A leucine sits at the end of an acid-rich helical stretch of TsaE, the tRNA threonylcarbamoyladenosine biosynthesis protein from Neisseriaceae, a greasy side chain among aspartates and glutamates. That stretch and the strands and loops beside it form the site for a 69-residue helical minibinder. Every structure and effect on binding described here is a prediction model's presumably reasonable guess, and nothing has been measured.

The target sequence: METVFLPDEAAAVQFARKWADCLTAPCVVYLLGDLGAGKTTFARGLLRGMGYDGAVKSPTYALVESYAFPDKTVHHFDLYRFSSPGEWDDAGLGELFASDSIGLIEWPQQGRGFVPAADLIFEFSVCGQGRNCTVSAQSETGKRSVDLWQN

The starting binder: MAERILKRLRVLLRILRSTGAGREAEAIVEEAMREVKKNPNDEKKLKRLYRIALRAYKESLRRLRRRRR

Predicted starting complex, target first:
Amino acid sequence: METVFLPDEAAAVQFARKWADCLTAPCVVYLLGDLGAGKTTFARGLLRGMGYDGAVKSPTYALVESYAFPDKTVHHFDLYRFSSPGEWDDAGLGELFASDSIGLIEWPQQGRGFVPAADLIFEFSVCGQGRNCTVSAQSETGKRSVDLWQN
Amino acid sequence: MAERILKRLRVLLRILRSTGAGREAEAIVEEAMREVKKNPNDEKKLKRLYRIALRAYKESLRRLRRRRR
């Protein structure tokens, strides 16, 4: 478990870009934190670091937005508007994953009991004018990614 | 069951449209949606339609990744 202080948006983007090099599919990533805490900024920076240069917004209404890269597919989920956890299964979201998939799941608690277990958890919180991000590995896959990030 | 399958097919179609993965897969998913509406109580057919659509979706994303290398 490691906590990093991100003083501004530029620092948050740089943090996310570094992580783009450390994630290996398949991987499930939880993005925790309140509205506006930095989850989508992190997702955008991550996708930029992987080579995506288009607009990135949280898919709050669409549930999922997907990004294809030469070696992997990233599925960015936002479960904020779930009325029950079973909506994960009803919408078939788990069937979108393959061995080359990275899942970025915002508001995973809304799908508790149905969403796949995390390999990594990033938890964002407001800290003065900046943000804190706590990174936790939940599996051997997650630990390997943390090791790569730390060298 | 029909409503669940339609919800899943709508998710697939939205991804196919937004990524530009291919109109062939979009057409397969759209046809599956029409068939589900036409035969909402035939559970074996509904499951088969979804599997066909899901396979087409996955293949289209795989092809899209090759084009982006």
């Amino acid at each position: 478990m490691e906590t990093v202080f991100l003083p501004d948006e530029a620092a948050a983007v740089q943090f996310a870009r570094k992580w783009a090099d450390c994630l290996t599919a398949p991987c499930v990533v939880y993005l925790l934190g309140d509205l506006g805490a930095g989850k989508t900024t992190f997702a955008r920076g991550l996708l930029r670091g992987m080579g995506y240069d288009g607009a990135v917004k949280s898919p709050t209404y669409a549930l999922v937005e997907s990004y294809a890269f030469p070696d992997k597919t990233v599925h960015h989920f936002d479960l904020y508007r779930f009325s029950s956890p079973g909506e994960w299964d009803d919408a078939g979201l788990g069937e979108l994953f393959a061995s080359d998939s990275i899942g970025l799941i915002e508001w995973p608690q809304q799908g508790r009991g149905f969403v796949p277990a995390a390999d990594l958890i990033f938890e964002f919180s407001v800290c003065g004018q900046g943000r804190n991000c706590t990174v936790s590995a939940q599996s051997e896959t997650g630990k390997r990614s943390v090791d790569l990030w730390q060298n | 069951m029909a409503e669940r399958i339609l919800k899943r097919l709508r998710v697939l179609l939205r991804i196919l449209r937004s990524t530009g993965a291919g109109r062939e897969a979009e057409a397969i998913v759209e046809e599956a949606m029409r068939e589900v509406k036409k035969n909402p109580n035939d559970e074996k057919k509904l499951k088969r339609l979804y599997r066909i659509a899901l396979r087409a979706y996955k293949e289209s994303l795989r092809r899209l990744r090759r084009r982006r290398r």

The binder meets the target mainly through its first and third helices. Each mutant is built on, and compared with, the parent sequence, meaning the best design so far. Replacements are always in the binder.

## Mutant 1: R8→M and V11→Q

Both positions lie in helix 1. R8 hydrogen-bonds to the backbone of the target's D89 and D90 and rests against A91 and G92, while V11 touches the target's L96, the leucine among the acids.

The predicted binding call for this pair is a large loss. The model cannot place the mutant with confidence, so there are no new contacts to read. Methionine cannot donate arginine's hydrogen bonds, and glutamine puts a polar group beside a leucine; either could be responsible.

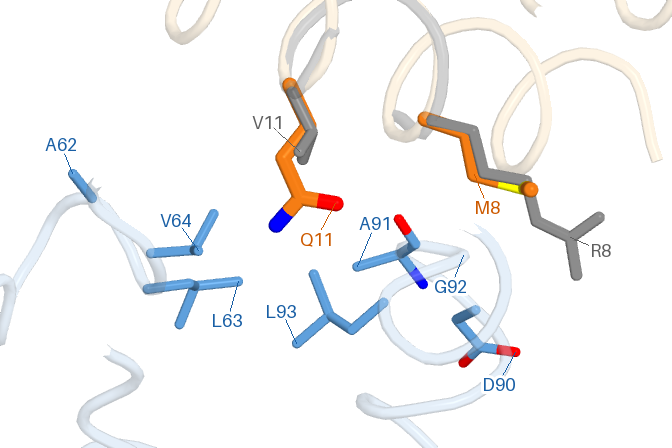
R8→M and V11→Q overlaid on the parent's pose near target D90, A91 and L93, with old side chains gray, new ones orange and target residues blue. Dashes in these pictures mark polar contacts in a single prediction; only those that persist from model to model count as bonds in the text.

## Mutant 2: I15→H and L54→I

I15, in helix 1, nestles against the target's V64, S66 and L96, linking a strand to the helical stretch. L54, in helix 3, leans on the target's E95.

After these replacements, the binder is expected to lose much of its affinity, and no reliable binding mode emerges. A polar, flat histidine is plausibly a poor substitute between valine and leucine, although the altered branching at position 54 may contribute.

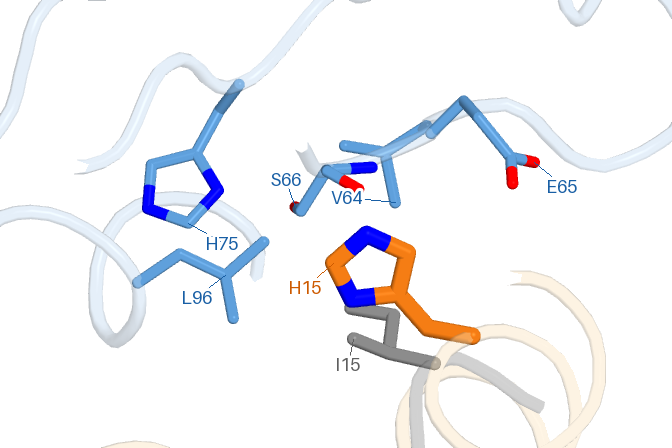
I15→H beside target V64, S66, H75 and L96.

## Mutant 3: L12→K and Y57→S

These residues approach the target's L96 from different helices. L12, in helix 1, only grazes it, whereas Y57, in helix 3, lies against it.

This mutant's modelled grip is far looser than before. K12 forms a salt bridge with the target's E95, but S57 makes no lasting contact. The likely lesson is that an added charge pair does not repay the loss of an aromatic ring covering a leucine, though lysine could carry its own cost.

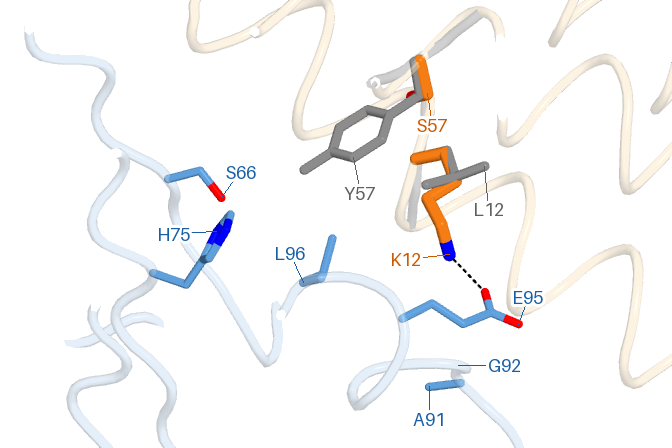
L12→K and Y57→S around target E95 and L96.

## Mutant 4: K7→Q and R8→E

In helix 1, K7 rests on the target's A91, and neighboring R8 holds the target backbone at D89 and D90.

Predicted binding goes sharply down, and the mutant has no dependable docked position. The pair removes two positive charges and adds a negative one opposite an acidic surface, so repulsion is a reasonable suspect. Glutamate also has no hydrogen to offer a backbone carbonyl.

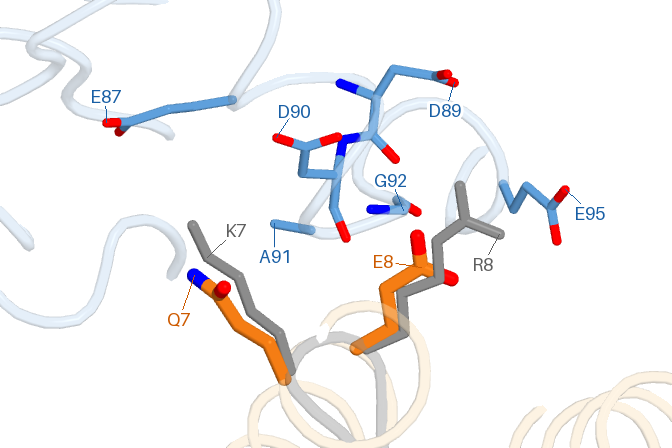
K7→Q and R8→E superimposed on the parent's pose, facing target E87, D89, D90 and A91.

## Mutant 5: L12→Y and I15→S

Here helix 1 gains bulk at L12, on the fringe of the target's L96, and sheds it at I15, which contacts the target's V64, S66 and L96.

Per the model, the pair probably impairs recognition severely. Yet new contacts abound: Y12 lies against the target's E95 and L96, and S15 hydrogen-bonds to S66. The binder's R14 and K58 form salt bridges with target E65 and E95 respectively, and its T19 reaches target A68.

On the other side of the ledger, the isoleucine's packing disappears, binder Y50 lets go of target E95, and binder R69 leaves target P70. Scattered additions apparently cannot replace the original fit.

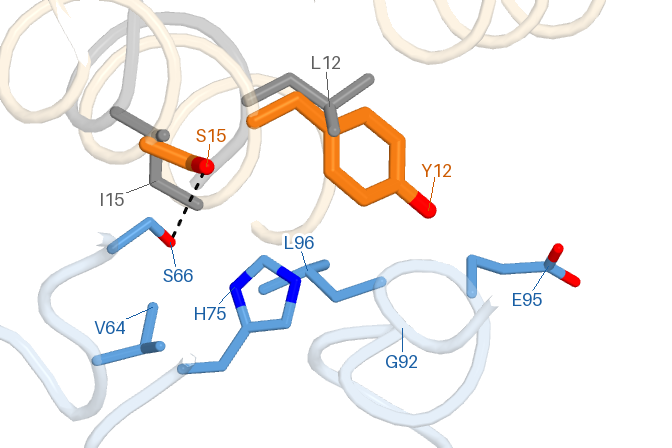
L12→Y and I15→S near target V64, S66, E95 and L96.

## Mutant 6: K7→H and R8→N

Shorter polar side chains take over from K7, which touches target A91, and R8, which bonds to the target backbone at D89 and D90.

The computed call is a heavy loss, with no trustworthy pose. No negative charge is introduced this time, which suggests that losing reach and positive charge here is damaging enough. Asparagine can donate hydrogen bonds, but it may be too short to deliver them.

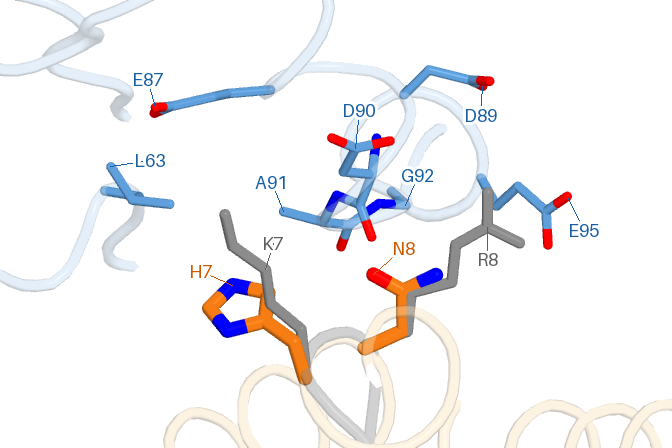
K7→H and R8→N laid over the parent's pose beside target E87, D89, D90 and A91.

## Mutant 7: R4→Y and R69→I

These arginines sit at opposite ends of the binder. R4, in helix 1, lies against the target's D90 and forms a salt bridge with it. R69, in the terminal loop, touches the target's P70.

With both replaced, the binder is predicted to show a steep drop in affinity. Its placement becomes uncertain, so contacts cannot say which end matters. Reduced attraction to an acidic site is one possibility.

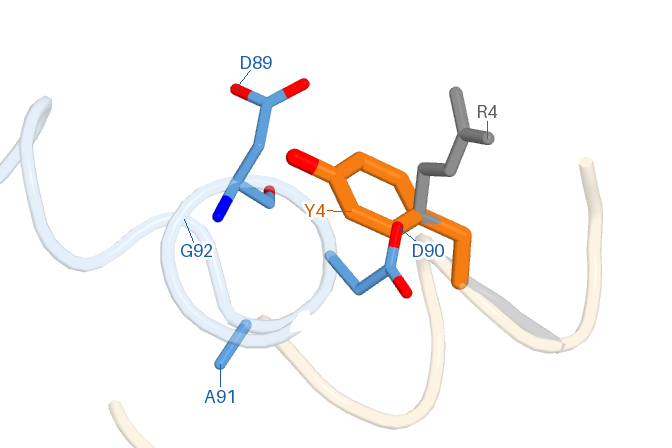
R4→Y overlaid on the parent's pose next to target D89 and D90.

## Mutant 8: R8→M and I15→Y

This pair alters helix 1 at R8, with its bonds to the target backbone at D89 and D90, and at I15, seated against target V64, S66 and L96.

The predicted grip is much looser, and the model settles on no convincing arrangement. Methionine again lacks hydrogen-bond donors, and tyrosine may be too large for the isoleucine's seat. The two effects cannot be separated.

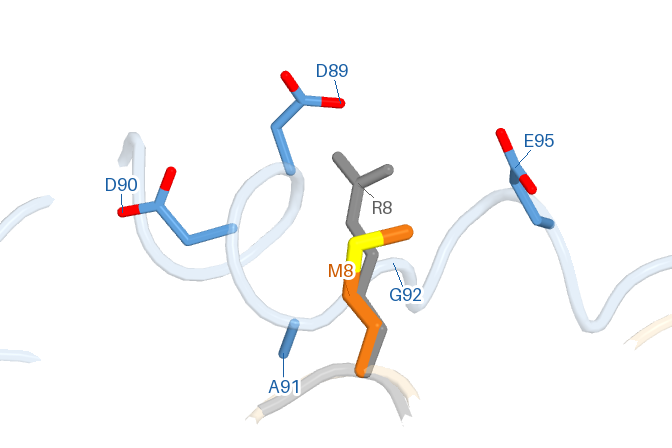
R8→M superimposed on the parent's pose near target D89, D90, A91 and G92.

## Mutant 9: R65→Q and R68→L

Near the end of helix 3, R65 lies against the target's K72 and D100, making a salt bridge with the latter. R68 hydrogen-bonds to the backbone of the target's A68.

What happens to predicted binding is that it goes up. Q65 hydrogen-bonds to the target backbone at F69 and K72, and also to T73 and D100. L68 settles against the target's A68, F69 and P70.

An amide both donates and accepts hydrogen bonds, which probably suits this polar corner, while leucine matches the nonpolar patch next door. Either or both could explain the gain, and both enter the parent sequence.

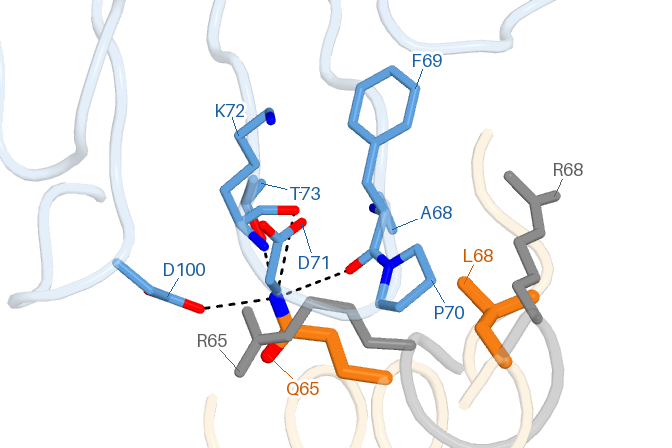
R65→Q and R68→L against target A68, F69, P70, K72, T73 and D100.

## Mutant 10: K7→E and L64→S

In the updated parent, K7 of helix 1 forms a salt bridge with the target's E87 as well as touching A91. L64 of helix 3 covers the target's A68.

According to the model, these replacements probably do serious harm to recognition, leaving no well-defined complex. Glutamate would face a like charge at target E87, and serine would give up a hydrophobic contact, so both ends of the interface may suffer.

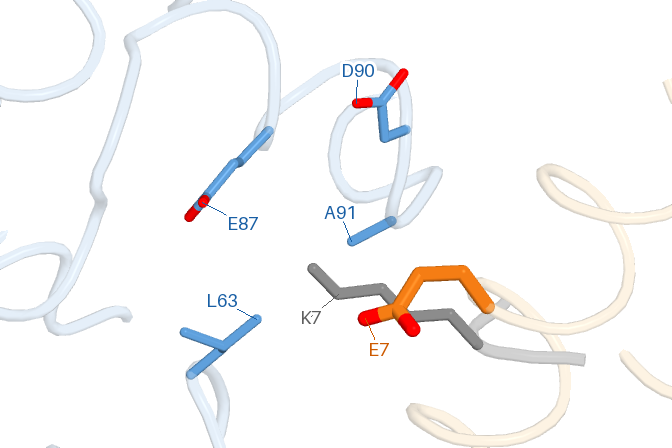
K7→E near target E87, D90 and A91.

## Mutant 11: R8→K and R69→F

Both arginines hydrogen-bond to target backbone: R8 from helix 1 to D89 and D90, and R69 from the binder's tail to P70, which it also rests on.

The modelled call is a large loss. K8 lies along the target's D90, A91 and G92 and finds a salt bridge with E95, and F69 still touches target P70. The backbone hydrogen bonds, however, vanish at both positions. This hints that position 8 needs arginine's forked guanidinium group as well as its charge, although F69 may share the blame.

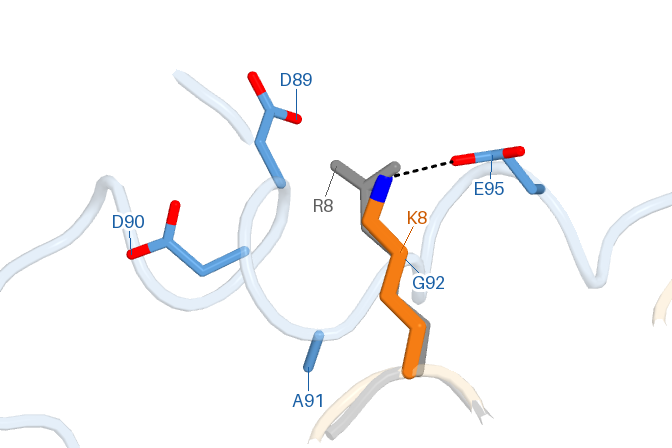
R8→K among target D89, D90, G92 and E95.

## Mutant 12: L64→R and Q65→R

In helix 3, L64 sits on the target's A68, and Q65 hydrogen-bonds to the target's F69, K72, T73 and D100.

After this double replacement, expected affinity falls far below the parent's. R64 hardly reaches target A68. R65 regains its salt bridge to target D100, bonds to the backbone of D71 and lies against D71 and K72, but the glutamine's network is gone. Far away, binder V11 loses its contact with target L93. Extra positive charge seems a poor trade for close fit here.

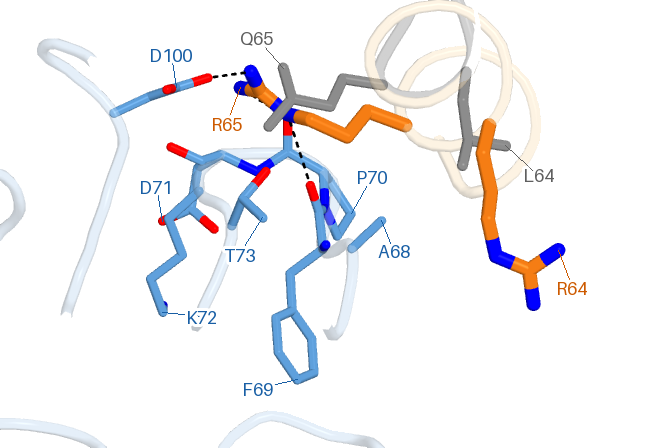
L64→R and Q65→R beside target A68, D71, K72 and D100.

## Mutant 13: S18→H and T19→Y

These small helix 1 residues face a target strand, where S18 hydrogen-bonds to E65 and T19 touches S66.

The mutant's computed grip is far looser, and its position on the target is unresolved. Two rings may simply need more room than the gap between helix and strand allows.

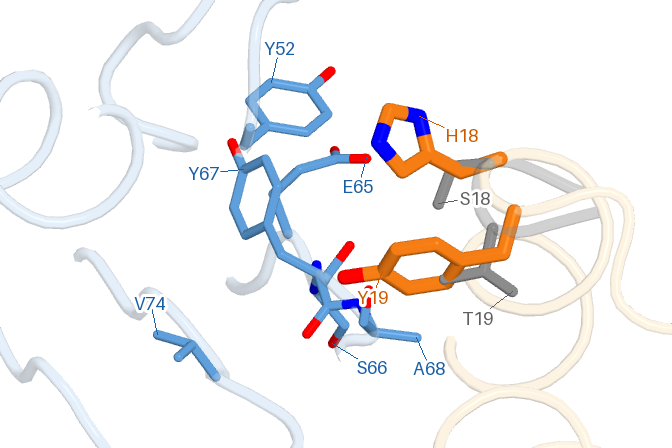
S18→H and T19→Y laid over the parent's pose along target E65, S66, Y67 and A68.

## Mutant 14: R14→H and S18→N

On the same stretch of helix 1, R14 rests against the target's A62, while S18 makes its hydrogen bond to the target's E65.

With these replacements, predicted binding rises. H14 keeps the contact with target A62, lies against E65, and hydrogen-bonds to both E65 and the backbone of V64. N18 only brushes target E65.

The contacts point to histidine, whose compact ring can pack and hydrogen-bond along a strand, but no mutant tests it alone. Both replacements join the parent sequence.

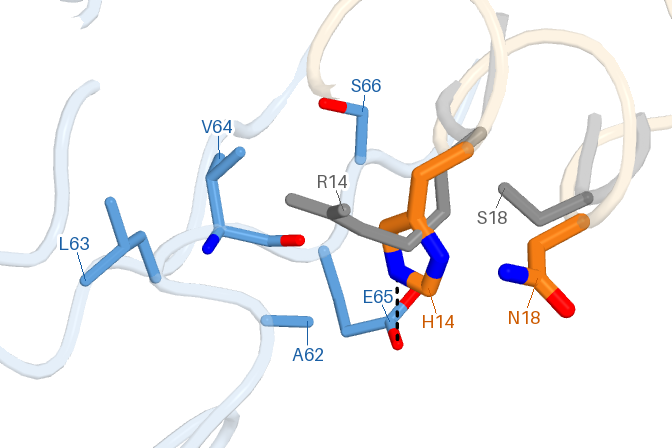
R14→H and S18→N facing target A62, V64 and E65.

## Mutant 15: R51→A and A53→G

Both residues belong to helix 3, and neither is in sustained contact with the target.

Per the model, the pair probably leaves recognition intact. A51 and G53 also stay clear of the target. The salt bridge between binder R4 and target D90 drops out without evident cost, suggesting that it is dispensable. The parent sequence is kept.

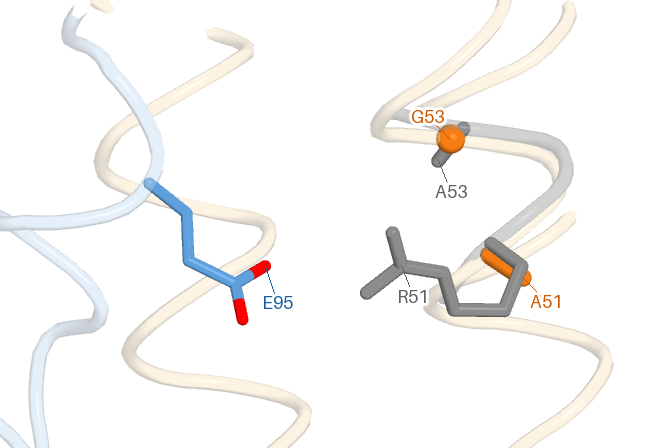
R51→A and A53→G with target E95.

## Mutant 16: V11→I and T19→V

In helix 1 of the parent, V11 touches the target's L93 and T19 touches its S66.

The predicted binding call is no change. I11 contacts target A91 as well as L93, V19 stays on target S66, and binder R8 picks up packing against target D90. Both replacements retain a branched shape, which probably explains the tolerance. Neither is carried forward.

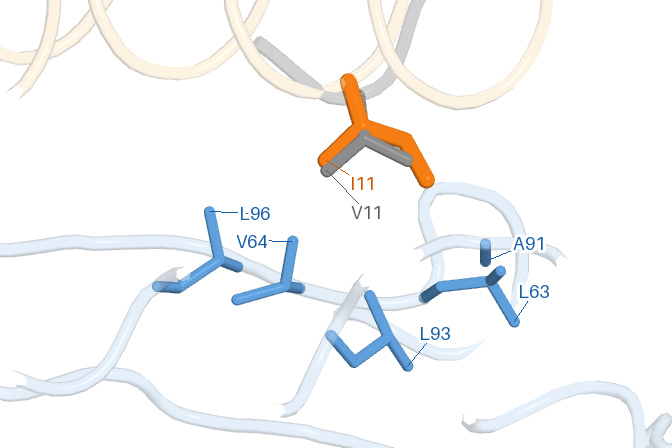
V11→I near target A91, L93 and L96.

## Mutant 17: T19→V and M33→I

T19, against the target's S66, is now replaced alongside M33, a helix 2 residue with no regular target contact.

Afterward, the binder is expected to show about the same affinity as the parent, which stays in place. V19 still touches target S66, and I33 remains off the interface. Valine resembles threonine with a methyl in place of the hydroxyl, so that hydroxyl appears to add little.

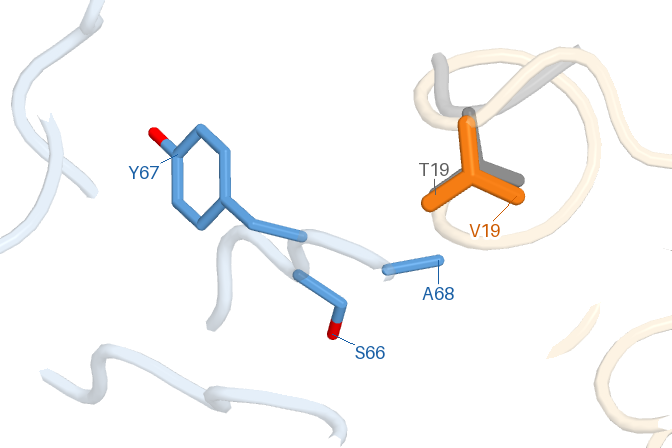
T19→V beside target S66, Y67 and A68.

## Mutant 18: R4→D and H14→K

In helix 1, R4 pairs with the target's D90. H14 sits against the target's A62 and E65, hydrogen-bonding to E65 and the V64 backbone.

The modelled grip is much looser than before. D4 puts a negative charge close to target D90. K14 keeps target A62 and forms a salt bridge with E65, but loses the backbone bond.

Binder I15 and T19 also slip off target V64 and S66, while binder R8 gains a salt bridge to target E95 and binder V11 meets target L96. Repulsion and a weakened hold on the strand are both plausible causes.

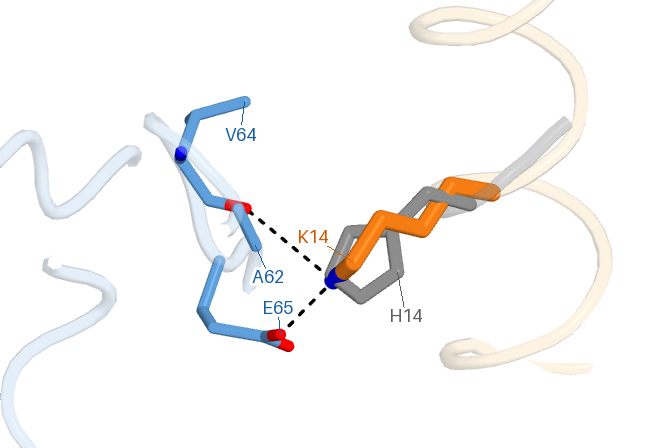
H14→K next to target A62, V64 and E65.

## What this target wants

The best design overall is mutant 14, which carries R14→H, S18→N, R65→Q and R68→L. It is predicted to bind far better than the starting binder, with a confidently modelled interface.

Its sequence: MAERILKRLRVLLHILRNTGAGREAEAIVEEAMREVKKNPNDEKKLKRLYRIALRAYKESLRRLQRRLR

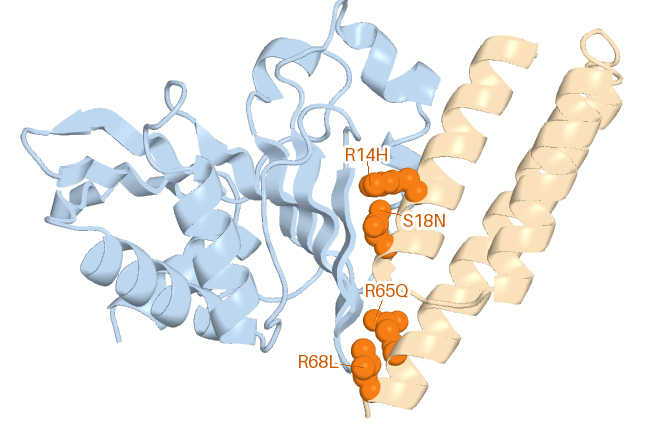
The whole final complex, with the target pale blue, the binder pale orange and side chains that differ from the start as orange spheres.

Along the target's acidic stretch from E87 to G92, the predictions favor positive side chains on helix 1, particularly an arginine at binder position 8 that can reach the backbone. Every mutant lacking it fares much worse, even with lysine, though each carries a second replacement. Acidic residues at binder positions 4, 7 and 8 are best avoided.

In the middle, they favor hydrophobic cover for the target's V64, L93 and L96, supplied by the binder's I15, Y57 and a valine or isoleucine at 11. The binder's Y50 and L54 sit against target E95. Along the target strand, the preferred combination is histidine at binder position 14, a modest side chain at 18 and threonine or valine at 19, avoiding paired rings at 18 and 19.

At the far end, the favored binder has leucines at 64 and 68 over the target's A68 to P70 patch, and a hydrogen-bonding glutamine at 65. Across the site, the predictions favor snug packing and hydrogen bonds to the target's backbone, and a new salt bridge does not rescue any mutant that gives those up.